How can a binder grip a surface where greasy side chains, polar groups and exposed backbone lie side by side? The site on large ribosomal subunit protein bL25 from Aliivibrio salmonicida offers all of these across its strands and loops, and the binder here is a nanobody. The structures are computed, and each outcome describes how binding is predicted to change, with nothing measured.

Target: MKFEAVVRTEQGKGASRRLRHAGKFPAIVYGGTEAPVSIELIHFDVINQMDKPEFYEAIELVIDGATVKVKPQDVQRHAFKPKVEHMDFIRI

Starting nanobody: EVQLVESGGGLVQPGRSLTLSCAASGFTVSTLYMGWYRQAPGKQRELVAAIRRGVIFYADSVKGRFTISRDNAKNSIYLQMNSLRPEDTALYYCAAYDADRARTYWGQGTQVTVSS

Co-folded model of the target and the binder:
């Protein structure tokens, strides 16, 4: 499964809240040989796949046109709403 | 400005242990991504262990042997390396990710050599 991702240009708590209100959520990609990168993902696209086992094994992120194979490392969920707050991805 | 200073490297025999330290200034280690990378001669730098808030990652090659930890009082992270092998020989770098600037800061590295 494959998701479009955008490198974030605005960071911090306020920027993260605005992302979530716009139907997106922040994530970080790390591991392998490259430095970490902060991205944003479309919440609707991701949440509809998170009940599938293959989501937790391997996924592809298209980050500014480049495909990166990753595995979910951590999922931070909203305490009271069915929403993803943040994800960590590890490069495989 | 952000600075990272590694220490604790050295020459050790296989099967022995070392503890690496990374002292940070210019930011607080407790809330940021911090990691240990290593680069062996002729190879690309690789992530060995990382800590971000309460999330910890280890590369498969070091799971069960290496432990990353954080000491907020000393504004430092550590890498406890047990059961060292010759293939662990590398220059070990501390890295910190500044999410506000979308930028990674690197230390100068500390050499670990595992040899008979």
């Amino acid at each position: 499964m494959k998701f479009e991702a955008v490198v974030r240009t605005e960071q911090g708590k306020g920027a993260s809240r605005r992302l979530r209100h716009a139907g997106k959520f922040p994530a970080i990609v790390y591991g392998g040989t490259e430095a970490p990168v902060s991205i944003e993902l479309i919440h609707f696209d991701v949440i509809n796949q998170m009940d599938k086992p293959e989501f937790y094994e391997a996924i592809e992120l298209v980050i500014d046109g480049a495909t990166v194979k990753v595995k979910p490392q951590d999922v931070q969920r909203h305490a009271f709403k069915p929403k993803v707050e943040h994800m960590d991805f590890i490069r495989i | 400005e952000v600075q990272l200073v590694e220490s604790g490297g050295g020459l050790v025999q296989p099967g022995r242990s070392l503890t690496l330290s990374c002292a940070a200034s210019g930011f607080t280690v407790s809330t940021l991504y911090m990691g240990w990378y290593r680069q062996a001669p002729g190879k690309q730098r690789e992530l060995v262990a990382a800590i971000r808030r309460g999330v910890i990652f280890y590369a498969d090659s070091v799971k069960g042997r290496f432990t990353i930890s954080r000491d907020n009082a000393k504004n430092s992270i550590y890498l406890q390396m047990n059961s060292l092998r010759p293939e662990d020989t590398a220059l070990y770098y501390c890295a910190a990710y500044d999410a506000d600037r979308a930028r990674t800061y690197w230390g100068q590295g500390t050499q670990v050599t595992v040899s008979s």

Numbering is sequential along each chain and follows no antibody scheme. At the start, the binder's Tyr33, Phe57 and Tyr97 together cover the target's Ile28, Tyr30, Pro36 and Ile90, while framework residues Gln44 and Leu47 meet the target loop from Gly31 to Thr33. Each round is compared with the baseline, the best design so far.

What happens when CDR2 takes the substitution isoleucine 56 to proline? The design ranks better and becomes the baseline. Position 56 keeps its backbone hydrogen bond to the target's Gln73. Nearby, binder Arg53 now rests against target Gln76 and hydrogen-bonds to it, although binder Tyr33 loses touch with target Ile28. Proline restricts the backbone, so it may hold the loop in a shape that suits the site.

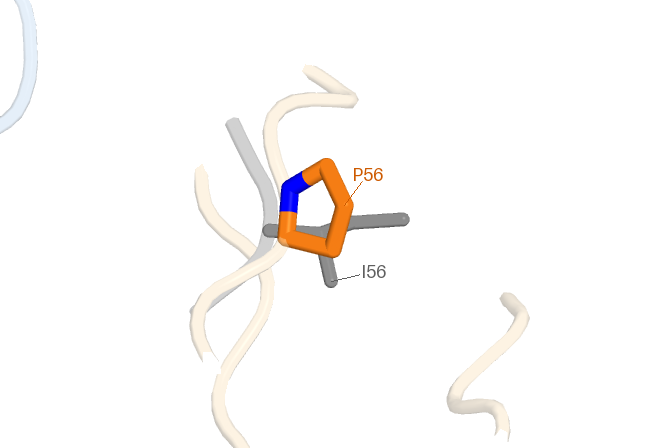
Isoleucine 56 to proline, with no target residue near enough to draw; close-ups show old side chains in gray, new ones in orange and target residues in blue. Only one of the repeated predictions is pictured each time, with dashes for its possible hydrogen bonds; the description keeps to bonds found in a majority of the models.

How does arginine 52 to tyrosine, also in CDR2, fare? It ranks far worse. The arginine lies against the target's Ile28, hydrogen-bonds to His86 and forms a salt bridge with Asp88. With tyrosine, no reliable complex is predicted, plausibly because a rigid, neutral ring cannot reproduce those polar contacts.

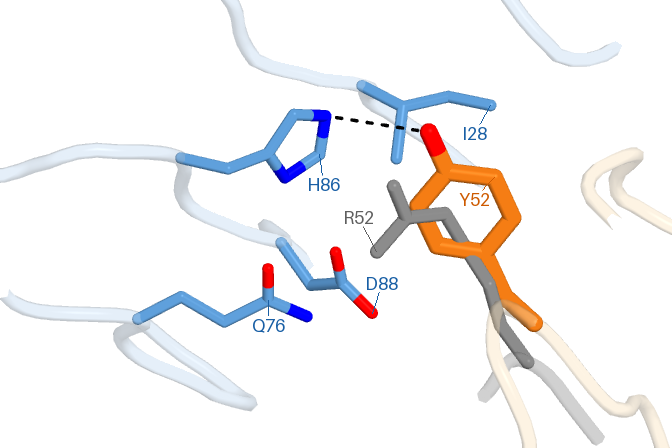
Arginine 52 to tyrosine beside target Ile28, Gln76, His86 and Asp88.

What follows from threonine 104 to serine in CDR3? This ranks far worse, and the binder cannot be placed with confidence. The threonine only grazes the target's Ala35 and Pro36, so its contacts do not explain so large a drop. Serine keeps the hydroxyl but lacks the methyl branch, which might help to shape the loop.

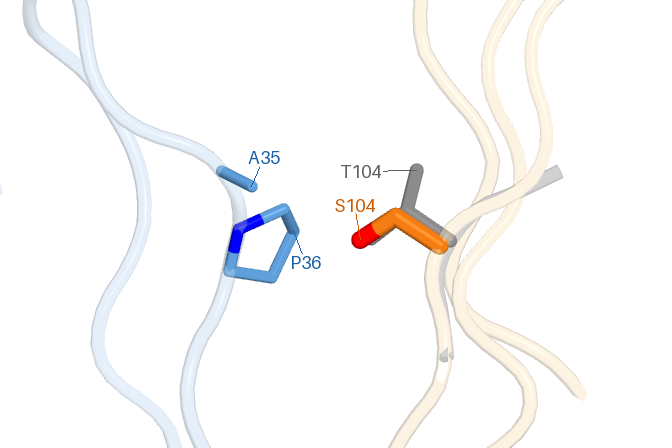
Threonine 104 to serine near target Ala35 and Pro36.

What if arginine 52 to tyrosine is paired with tyrosine 97 to phenylalanine in CDR3? The pair ranks far worse, with no dependable placement. Binder Tyr97 sits against the target's Ile28, Pro36 and Ser38, and hydrogen-bonds to both the side chain and backbone of that serine. Phenylalanine has no hydroxyl to offer, but its cost is unknown, since the substitution at 52 causes a large drop alone.

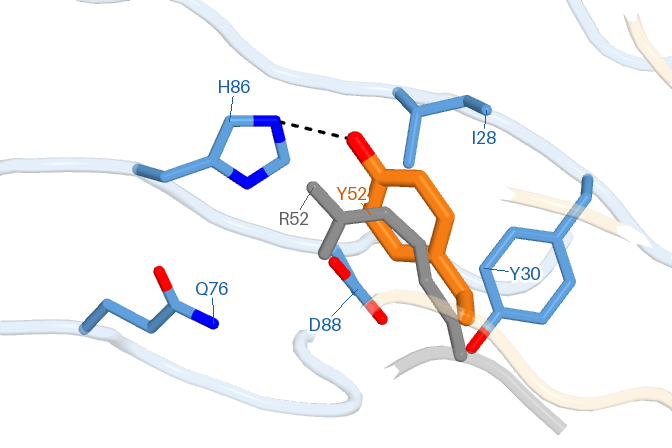
Arginine 52 to tyrosine among target Ile28, Tyr30, Gln76, His86 and Asp88.

Where does valine 55 to histidine leave the design? It ranks worse than the baseline. This CDR2 valine makes only light contact with the target's Gln73 and Asp74. A larger, more polar ring may fit that edge poorly, but the modelled complex is too uncertain to show a cause.

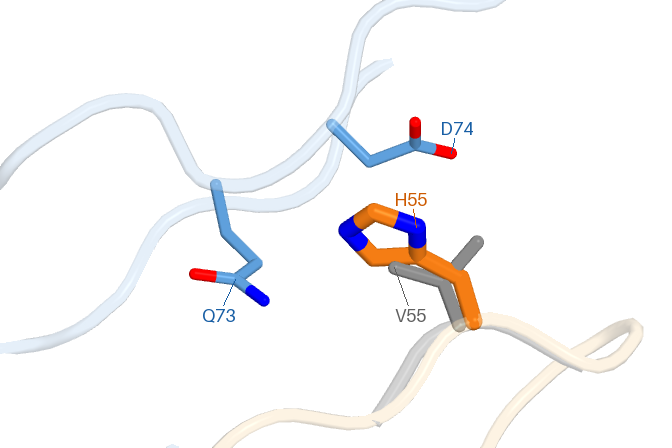
Valine 55 to histidine next to target Gln73 and Asp74.

What is the effect of arginine 53 to serine in CDR2? The variant ranks worse. Serine hydrogen-bonds to the target's Asp74 and Gln76, and the binder's Tyr33, Ala50 and Arg52 gain packing against target Ile28, Tyr30 and His86, respectively. What disappears is the long arginine side chain lying along Gln76, which may be worth more than the added contacts.

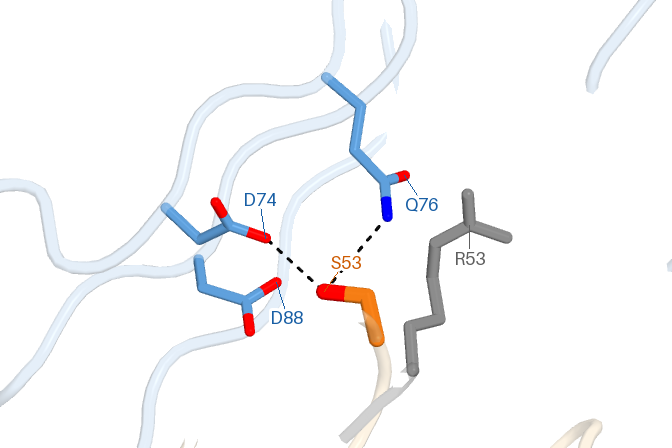
Arginine 53 to serine with target Asp74, Gln76 and Asp88.

What comes of combining phenylalanine 57 to asparagine with tyrosine 97 to threonine? Together they rank far worse, leaving no trustworthy model of the complex. Binder Phe57, in CDR2, rests on the target's Gln73 and Ile90, while binder Tyr97 spans target Ile28, Pro36 and Ser38. Small polar residues probably cannot cover these surfaces, though the loss cannot be divided between the two substitutions.

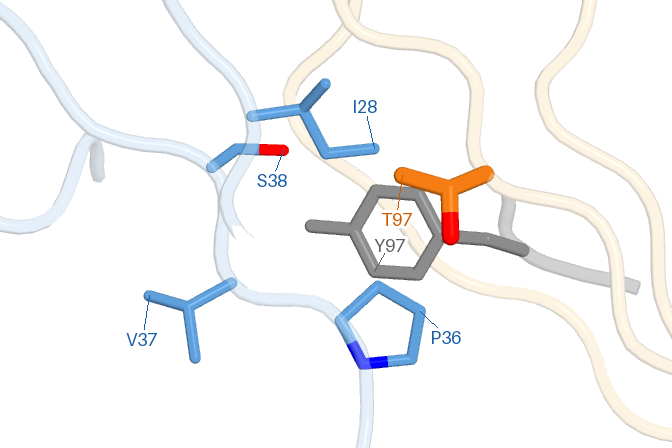
Tyrosine 97 to threonine beside target Ile28, Pro36, Val37 and Ser38.

How do alanine 50 to aspartate and phenylalanine 57 to leucine perform together? This CDR2 pair ranks far worse, and its placement is uncertain. The alanine just brushes the target's Tyr30, where aspartate might bury an unpaired charge. Leucine stays hydrophobic but may cover target Gln73 and Ile90 less well than a flat ring. Either or both could be responsible.

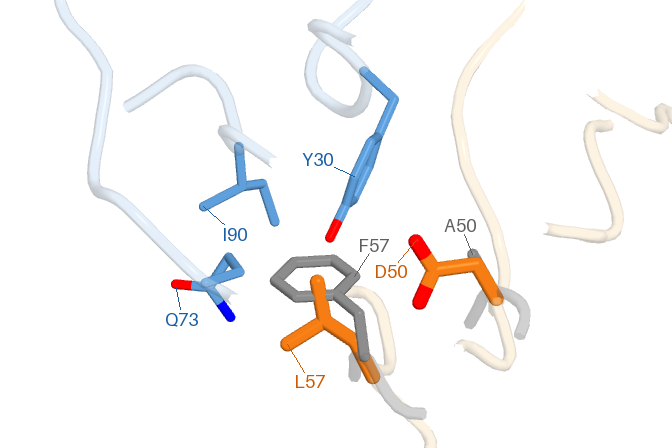
Phenylalanine 57 to leucine and alanine 50 to aspartate with target Tyr30, Gln73 and Ile90.

How does the site respond to arginine 52 to lysine? The design ranks far worse and has no convincing bound position. Lysine keeps the positive charge, so charge alone appears insufficient. Arginine's flat guanidinium group donates hydrogen bonds in several directions, which probably lets it engage the target's His86 and Asp88 together.

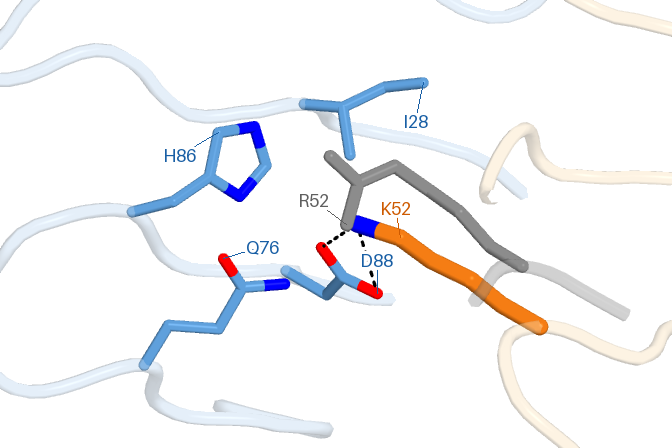
Arginine 52 to lysine near target Ile28, Gln76, His86 and Asp88.

What about arginine 52 to valine alongside threonine 104 to aspartate? The combination ranks far worse, with no reliable binding arrangement. Valine cannot form the salt bridge to target Asp88, and aspartate puts a charge where threonine skirts the target's nonpolar Ala35 and Pro36. Both are plausible costs, but this round does not separate them.

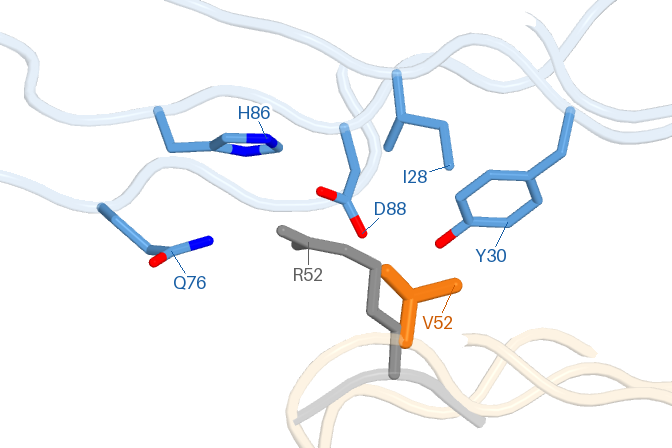
Arginine 52 to valine, with the variant overlaid on the earlier design's pose, beside target Ile28, Tyr30, Gln76, His86 and Asp88.

How does arginine 53 to histidine compare with the baseline? It ranks worse. Where arginine lies along the target's Gln76 and hydrogen-bonds to it, histidine hardly reaches it. As with serine, the result suggests that this position benefits from a long side chain.

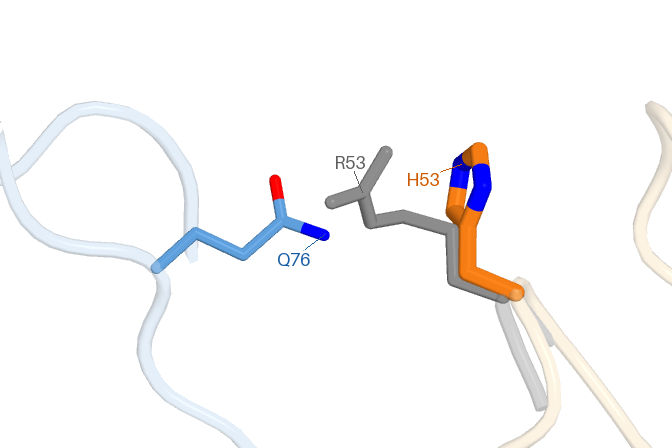
Arginine 53 to histidine next to target Gln76.

What happens when CDR1 takes leucine 32 to tyrosine and tyrosine 33 to phenylalanine? The design ranks far better, and both substitutions join Pro56 in the baseline. Position 32 has no lasting contact with the target before or after, and either ring at 33 sits on the target's Tyr30 and Pro36, so the contacts do not explain the gain. Dropping the hydroxyl at 33 might ease burial of the ring, or binder Tyr32 might steady the loop, but neither can be credited alone.

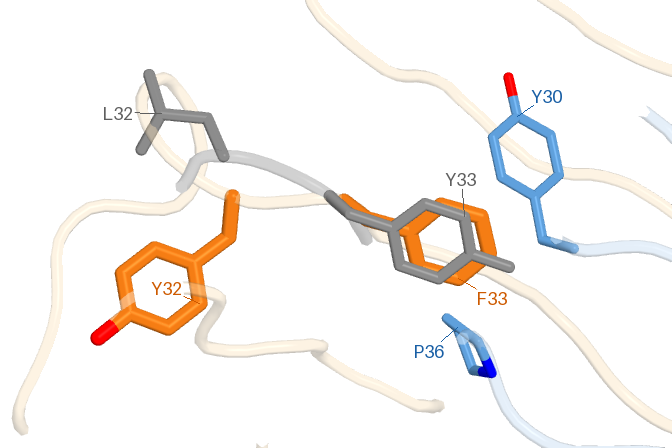
Tyrosine 33 to phenylalanine and leucine 32 to tyrosine with target Tyr30 and Pro36.

Where do phenylalanine 33 to tyrosine and threonine 104 to glutamate take this baseline? The result ranks far worse. The restored tyrosine still covers the target's Tyr30 and Pro36, and glutamate leans on target Ala35, but the binder's framework Tyr37 loses its hydrogen bond to the backbone of target Glu34. That loss, the added charge or the returning hydroxyl could each contribute, so the effect of position 33 is not isolated.

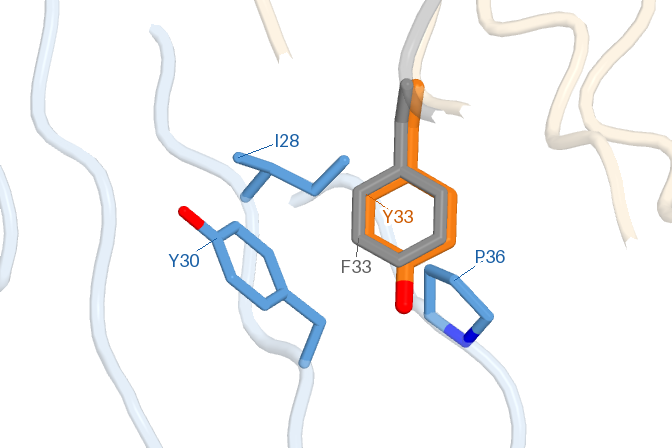
Phenylalanine 33 to tyrosine near target Ile28, Tyr30 and Pro36.

What does phenylalanine 57 to asparagine do by itself? It ranks far worse, and no credible complex emerges. With only this residue changed, the drop supports the inference that the ring's cover over the target's Gln73 and Ile90 matters, and that a small amide cannot supply it.

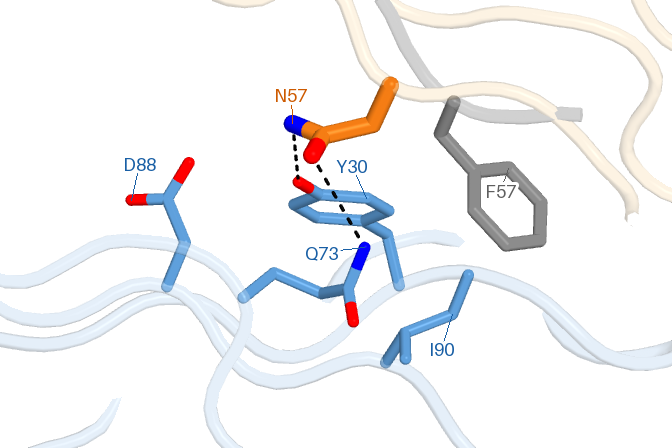
Phenylalanine 57 to asparagine among target Tyr30, Gln73, Asp88 and Ile90.

How does threonine 104 to phenylalanine turn out? The variant ranks far worse. In place of threonine's light touch, the ring presses on the target's Ile28, Pro36, Val37 and Ser38, and the binder shifts. Binder Phe33 trades target Pro36 for Ile28, binder Tyr37 meets Pro36 but loses its hydrogen bond to target Glu34, and binder Gln44 swaps packing against target Thr33 for a hydrogen bond. The new contacts seem to come at the expense of a more favorable overall fit.

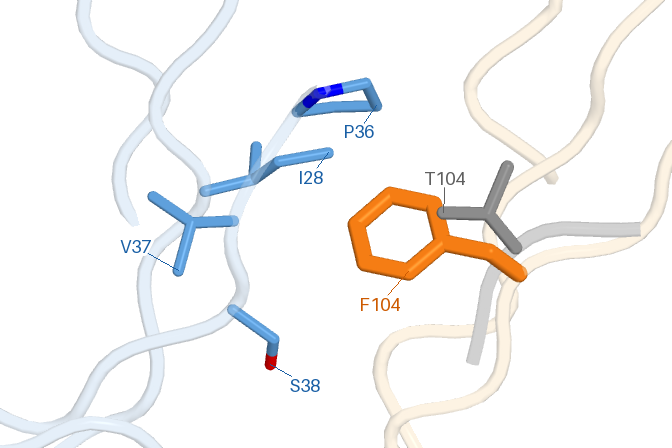
Threonine 104 to phenylalanine, with the old binder overlaid on the new pose, beside target Ile28, Pro36, Val37 and Ser38.

What results from arginine 52 to aspartate? This substitution ranks worse. The salt bridge to target Asp88 gives way to two negative charges close together, which presumably repel. Meanwhile binder Phe33 reaches target Ile28, and binder Arg53 rests against and hydrogen-bonds to target His86. These gains may soften the loss, but the baseline differs from that of the earlier rounds at 52, so aspartate cannot be judged preferable to lysine or tyrosine.

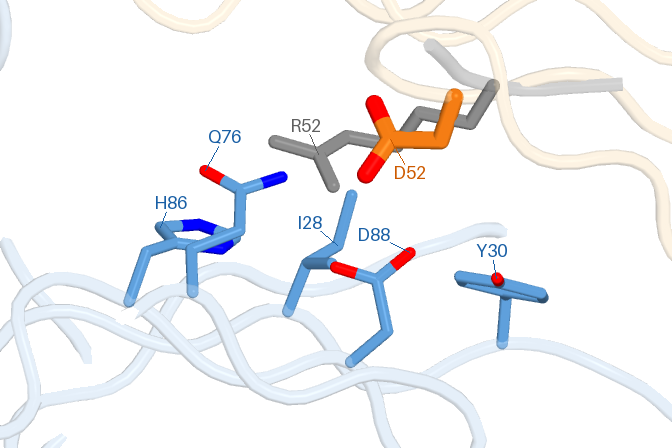
Arginine 52 to aspartate with target Ile28, Tyr30, Gln76, His86 and Asp88.

How does the design fare with arginine 101 to serine in CDR3? It ranks about the same, and the baseline keeps its arginine. Neither side chain holds a stable contact with the target, which probably explains why size and charge matter little here.

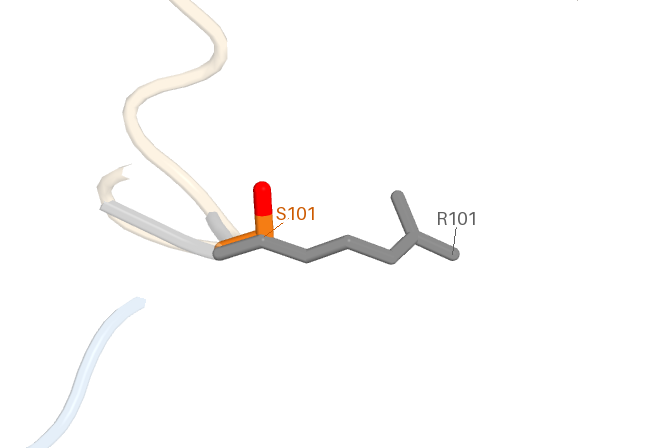
Arginine 101 to serine, with no target residue near enough to draw.

What is the effect of proline 56 to asparagine? Asparagine ranks worse. The backbone hydrogen bond to target Gln73 survives, and the binder's Phe33, Val55 and Tyr97 gain contact with target Ile28, Asp74 and Val37, respectively. However, binder Arg53 no longer lies against target Gln76. That contact arrives with proline and leaves with it, suggesting that proline helps by positioning the loop.

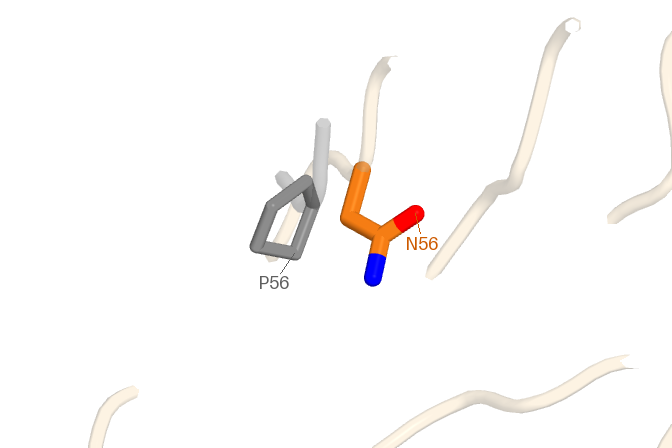
Proline 56 to asparagine, with no target residue close enough to show.

The best design overall carries isoleucine 56 to proline, leucine 32 to tyrosine and tyrosine 33 to phenylalanine. It ranks far better than the start, and its interface is predicted with moderate confidence.

Final nanobody: EVQLVESGGGLVQPGRSLTLSCAASGFTVSTYFMGWYRQAPGKQRELVAAIRRGVPFYADSVKGRFTISRDNAKNSIYLQMNSLRPEDTALYYCAAYDADRARTYWGQGTQVTVSS

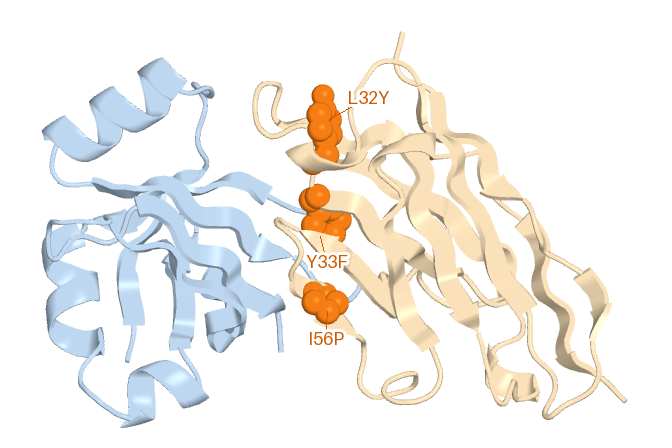
The whole final complex, with the target in pale blue, the binder in pale orange and the side chains that differ from the start as orange spheres.

For this target, the predictions favor aromatic rings at three binder positions: Phe33 over target Tyr30 and Pro36, Phe57 over target Gln73 and Ile90, and Tyr97 over target Ile28 and Pro36, with hydrogen bonds to Ser38. Phe33 is favored in company with Tyr32, and Tyr97 is never varied alone. In CDR2 they favor arginine at 52 to pair with target Asp88, arginine at 53 to lie along target Gln76, and proline at 56. The binder's framework Tyr37, Gln44 and Leu47 complete the modelled interface along the target loop from Gly31 to Glu34.

The predictions also favor keeping Val55 and Thr104, however light their contacts look. They disfavor replacing Arg52, even with lysine, shortening Arg53, exchanging Phe57 for a small polar residue, and adding bulk at 104 that wins local contacts while displacing the rest of the binder.